The target is bacterial ribosomal RNA small subunit methyltransferase G.

Target sequence: MANTALADTRSELEAGARALGLPLEGVQLDRLLAYQVLLAKWNRVYNLTAIRDAGDMLTHHLLDSLAAVPRIAELVRRVQPEASRVLDVGSGGGLPGIPLAIACPDIGVTMVDIVQKKTAFLTQCRAELGLTNAQSHWGHVEKLADAVGYGVITSRAFAELNDFVRLAGHLLAPGGRMVAMKGVRPDAEIARLPEGWAVESIERLTVPGLPAERHLVILAPSA

Starting minibinder: SRSFRRMLRRVLRQYEVDADEVEERMRRLIRENGKIPRDPDEAINYFLDVLRQALGGRDSEYVFDEVKQALASNPSLVAQLREYLEELARR

All structures and binding outcomes here are computer predictions, not measurements.

## Mutant 1

What does p.Glu61Gln + p.Glu66Gln do in the binder's helix 4?

Result: It is predicted to impair binding greatly, so the starting design remains the incumbent. Glu61 forms salt bridges with target Arg156 and Arg214, while Glu66 rests against target Ala157 and Ala159. Losing those bridges may hurt, but the mutant has no reliable pose.

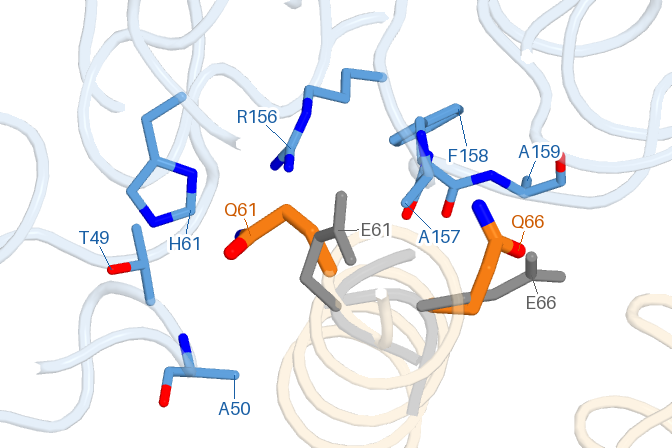
p.Glu61Gln + p.Glu66Gln overlaid on the earlier pose, with old side chains gray, new ones orange, and target residues including Arg156 and Ala159 blue. Only one of the repeated predictions is pictured each time, with dashes for its possible hydrogen bonds; the discussion ignores those that don't recur across predictions.

## Mutant 2

How does p.Phe64Ser + p.Glu66Asn fare in the same helix?

Result: The pair is predicted to impair binding severely, leaving the pose uncertain. Serine probably cannot cover target Asn47, Thr49 and Ala50 as the Phe64 ring does, though neither mutation is tested alone.

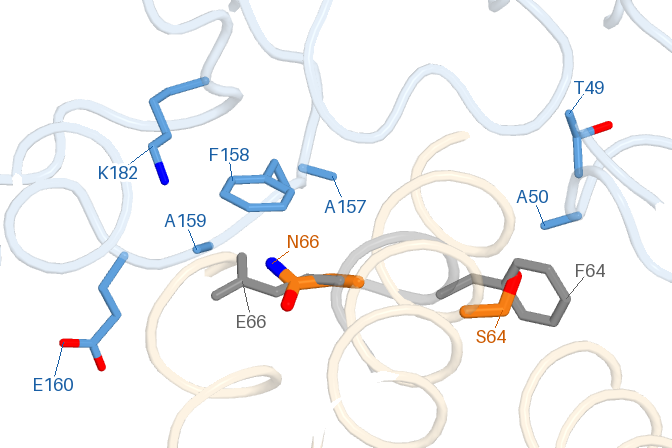
p.Phe64Ser + p.Glu66Asn overlaid near target Thr49, Ala50 and Ala157.

## Mutant 3

What about p.Glu61Met alone?

Result: This is predicted to impair binding. No dependable pose emerges, but methionine cannot form salt bridges with target Arg156 and Arg214, suggesting that the charge at binder position 61 matters.

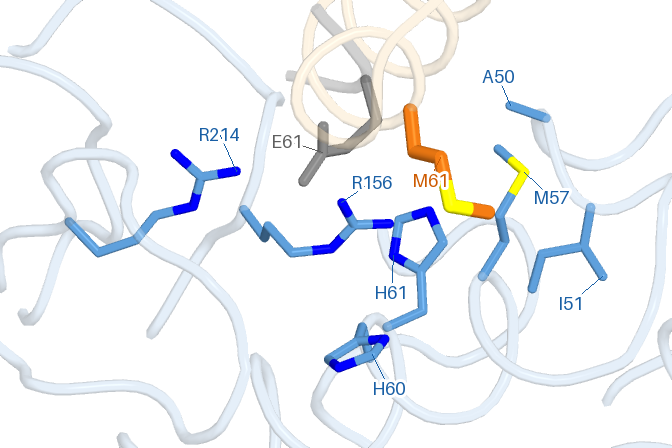
p.Glu61Met beside target His60, Arg156 and Arg214.

## Mutant 4

What follows from p.Arg52Met + p.Lys68Leu, in helices 3 and 4?

Result: Binding is predicted to be impaired, with no trustworthy pose. Binder Arg52 and Lys68 sit near like charges, target Arg52 and Lys118 respectively. Any relief from repulsion may be outweighed by placing hydrophobic groups in polar surroundings.

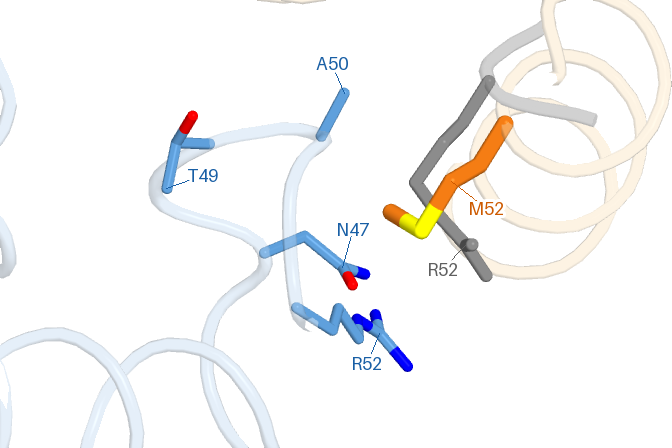
p.Arg52Met beside target Asn47, Ala50 and Arg52.

## Mutant 5

Does p.Tyr15Leu + p.Glu66Met change anything?

Result: It is predicted to impair binding sharply. Tyr15, in helix 1, only grazes target Lys182, Gly183 and Val184, and Glu66 lies against target Ala157 and Ala159. Without a credible new pose, these contacts do not explain the drop.

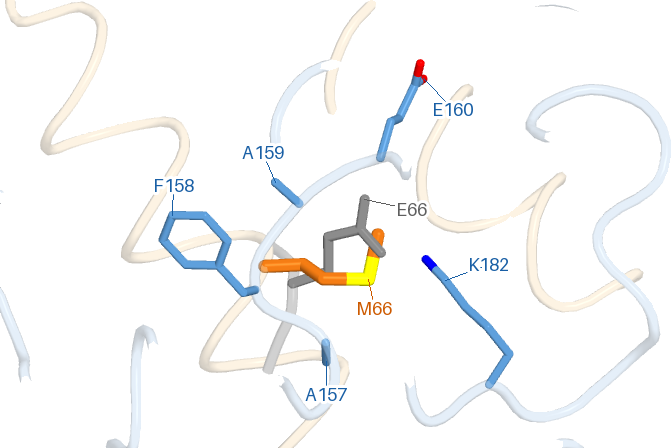
p.Glu66Met overlaid near target Ala157 and Ala159.

## Mutant 6

What happens with p.Arg52Gln + p.Gln69Arg?

Result: Together they are predicted to impair binding greatly. Binder Arg52 touches target Ala50 and Arg52, while Gln69, in helix 4, meets target Phe158 and hydrogen-bonds to the target's Gly90 backbone. A long, charged arginine may fit poorly there, although the pose is unresolved.

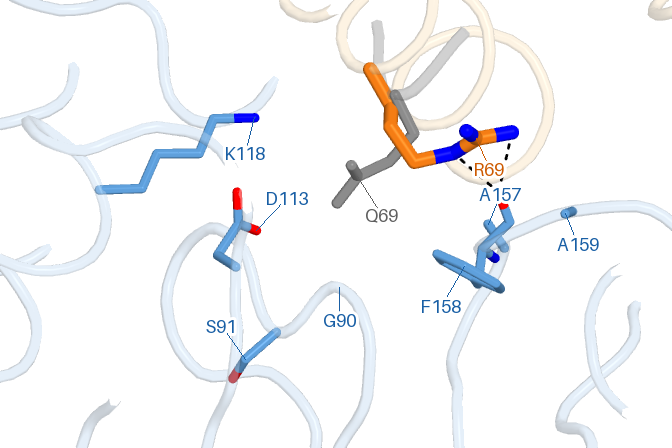
p.Gln69Arg beside target Gly90, Lys118 and Phe158.

## Mutant 7

How does p.Tyr62Trp + p.Gln69His compare?

Result: Binding is predicted to be heavily impaired. Tyr62, in helix 4, hydrogen-bonds to target Asp64 and nestles among target Arg156, Ala157, Met181, Lys182 and Arg214. Tryptophan is larger and lacks the hydroxyl, while histidine may lose Gln69's backbone bond. With the pose uncertain, either could be responsible.

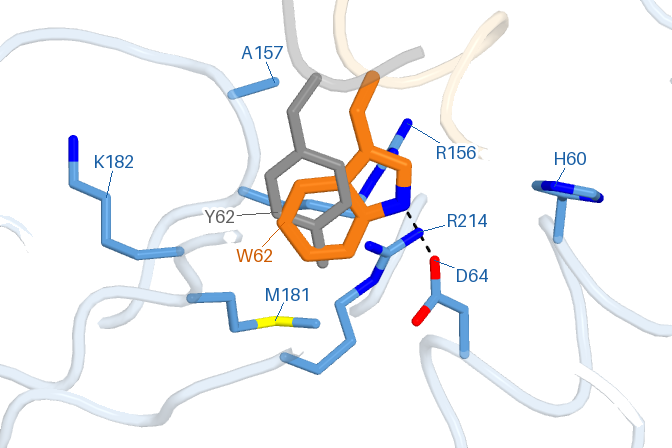
p.Tyr62Trp beside target Asp64, Met181 and Arg214.

## Mutant 8

What is the effect of p.Phe64Pro + p.Asp65Asn?

Result: These mutations are predicted to impair binding severely, and no reliable pose emerges. Proline removes the aromatic ring and may distort helix 4, while asparagine gives up Asp65's salt bridge with target Arg156.

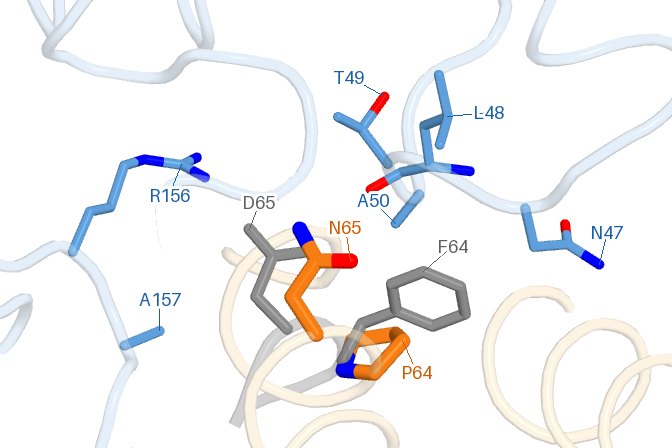
p.Phe64Pro + p.Asp65Asn overlaid near target Asn47, Thr49 and Arg156.

## Mutant 9

And p.Leu48Met + p.Gln69Phe?

Result: This combination is predicted to impair binding greatly. Leu48, in helix 3, leans on target Asn47. Flexible methionine might loosen that contact, or a rigid ring at binder position 69 might crowd target Gly90 and Phe158, but the pose is too uncertain to tell.

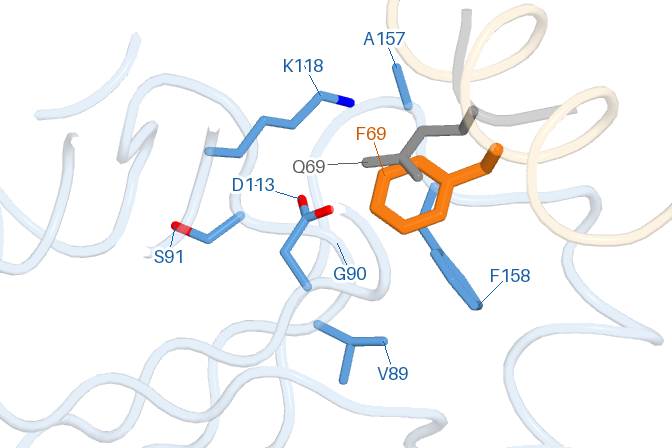
p.Gln69Phe overlaid near target Gly90 and Phe158.

## Mutant 10

Where does p.Asp59Ile + p.Glu66Trp lead?

Result: Binding is predicted to be strongly impaired, with no settled pose. Isoleucine cannot keep the salt bridge from the binder's loop residue Asp59 to target Arg214, and tryptophan may be too bulky beside target Ala157.

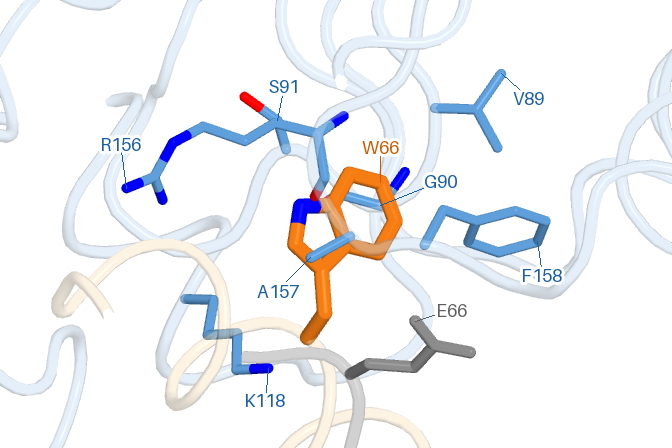
p.Glu66Trp overlaid near target Arg156, Ala157 and Phe158.

## Mutant 11

What comes of p.Gln14Met + p.Asp59Gly?

Result: The pair is predicted to impair binding greatly, so the starting design is still the incumbent. Gln14, in helix 1, hydrogen-bonds to target Glu189, and Asp59 pairs with target Arg214. Losing either polar link could matter, though the mutant cannot be placed reliably.

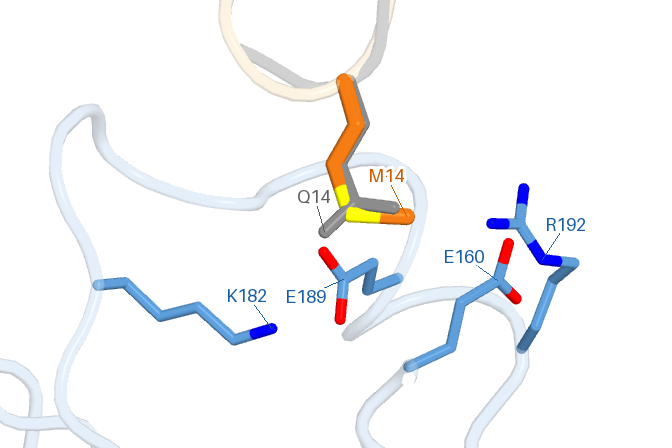
p.Gln14Met overlaid near target Glu160 and Glu189.

## Mutant 12

How does p.Glu66Asn + p.Lys68Ser fare?

Result: It is predicted to improve binding greatly and becomes the incumbent. Lys68 hydrogen-bonds to the backbone of target Asn47 and Leu48 but sits close to the target's positive Lys118. Ser68 instead hydrogen-bonds to that lysine, plausibly replacing repulsion with attraction. Asn66 only brushes target Ala157, and binder Glu61 gains contact with target His61. Neither mutation can be credited alone.

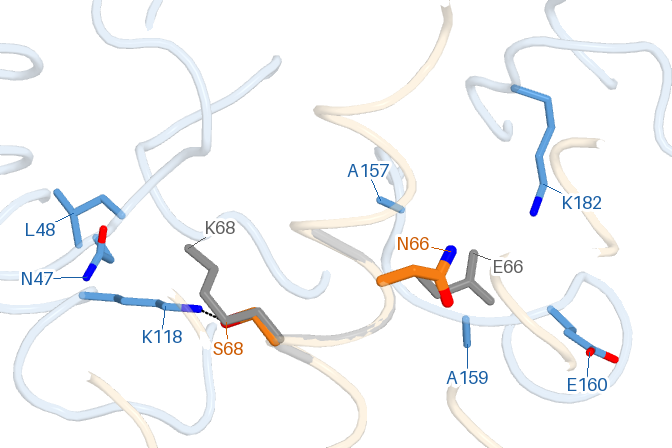
p.Glu66Asn + p.Lys68Ser beside target Asn47, Lys118 and Ala157.

## Mutant 13

What does p.Arg10Val + p.Arg58Met do to this incumbent?

Result: It is predicted to impair binding sharply and is dropped. Arg10, in helix 1, forms a salt bridge with target Glu160, while loop residue Arg58 skims target Val184 and Ala212. Neither replacement keeps a stable contact, and the lost bridge may contribute.

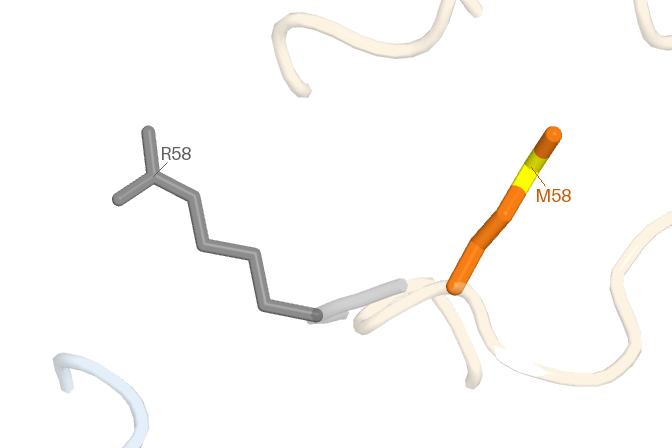
p.Arg58Met with the old binder overlaid on the new pose and no target residue close enough to draw.

## Mutant 14

What about p.Arg10Lys + p.Arg52Tyr?

Result: Binding is predicted to be greatly impaired, so the incumbent stays. Lys10 keeps the charge yet hardly reaches target Glu160. Tyr52 lies against target Ala50 and Ile51 rather than Ala50 and Arg52, and binder Glu61 loses contact with target His61. Arginine's reach at position 10 may matter, but that change is not isolated.

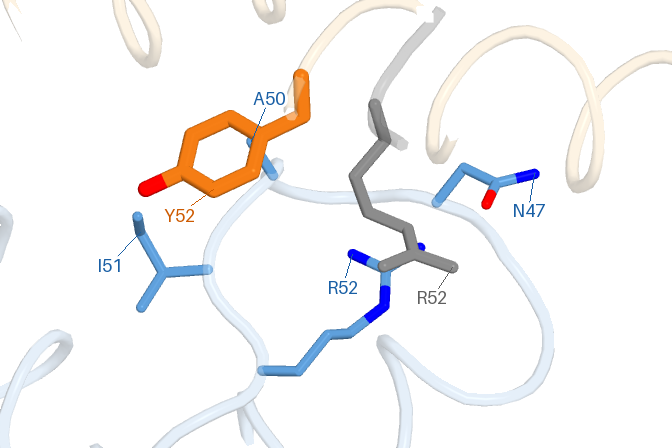
p.Arg52Tyr beside target Ala50, Ile51 and Arg52.

## Mutant 15

What happens with p.Gln69Met alone?

Result: The mutation is predicted to improve binding and is carried forward. Where the incumbent's Gln69 touches target Phe158, methionine also reaches target Ala157, suggesting that a flexible, nonpolar chain suits this patch. Binder Gln14 gains a hydrogen bond to the backbone of target Ala159, which binder Asn66 now touches too.

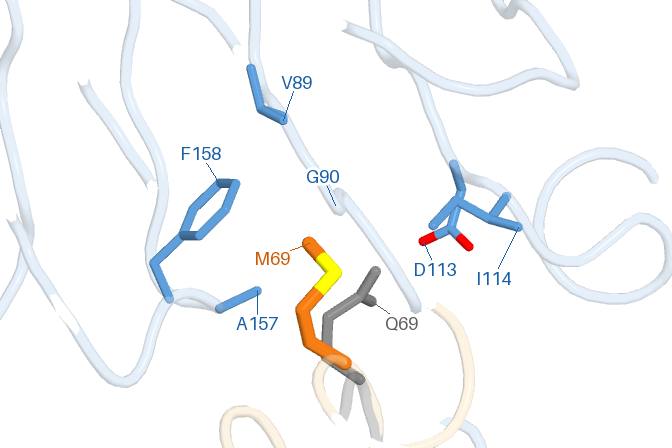
p.Gln69Met beside target Gly90, Ala157 and Phe158.

## Mutant 16

How does p.Ser60Arg + p.Glu61Asp compare, early in helix 4?

Result: Predicted to improve binding, this pair is kept. Ser60 scarcely meets target Ala50 and Ile51, whereas Arg60 lies against Ile51 and forms a salt bridge with target Asp56. The shorter Asp61 loses contact with target His61 but pairs with both target Arg156 and Arg214, where the incumbent's Glu61 pairs only with Arg214.

Binder Arg52 also gains a hydrogen bond to target Asn47, and binder Arg58 engages target Ala212 and the Pro211 backbone. Better charge pairing may explain the gain, though each mutation's share is unknown.

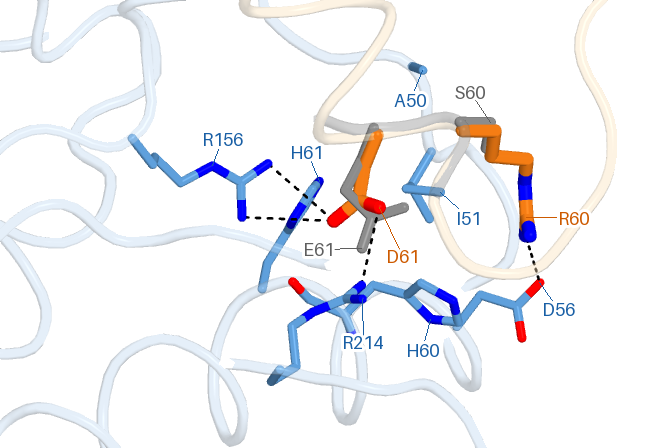
p.Ser60Arg + p.Glu61Asp beside target Ile51, Asp56, Arg156 and Arg214.

## Which design comes out best?

Mutant 16 does, carrying p.Ser60Arg + p.Glu61Asp + p.Glu66Asn + p.Lys68Ser + p.Gln69Met. Together these are predicted to improve binding greatly over the start, with a confidently modelled interface.

Final sequence: SRSFRRMLRRVLRQYEVDADEVEERMRRLIRENGKIPRDPDEAINYFLDVLRQALGGRDRDYVFDNVSMALASNPSLVAQLREYLEELARR

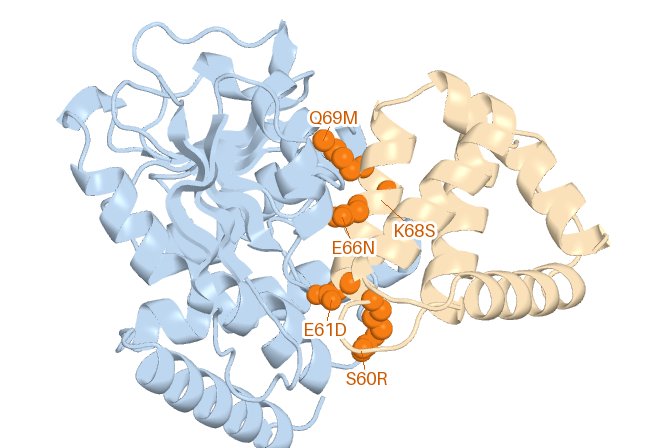
The whole final complex, with the target pale blue, the binder pale orange and side chains that differ from the start as orange spheres.

## What does this target want from a binder?

The predictions favor an interface carried by helix 4 and the loop before it. Acidic side chains at binder positions 59, 61 and 65 meet target Arg156 and Arg214, while arginine at 60 complements target Asp56. Binder Tyr62 combines aromatic packing with a hydrogen bond to target Asp64, and Phe64 covers the target loop around Thr49.

Further along, the favored design has small, neutral, polar side chains: Asn66 bonds to the backbone of target Arg156 and Ala157, and Ser68 to target Lys118. Flexible, nonpolar Met69 sits against target Phe158. Binder Gln14, Tyr15, Asn45, Arg52 and Arg58 add supporting contacts.

The predictions argue against neutralizing the acidic cluster, replacing the binder's Arg10, Tyr62 or Phe64, or putting arginine or a ring at 69. Only positions 61 and 69 are tested singly, so most of this advice rests on paired mutations and modelled contacts.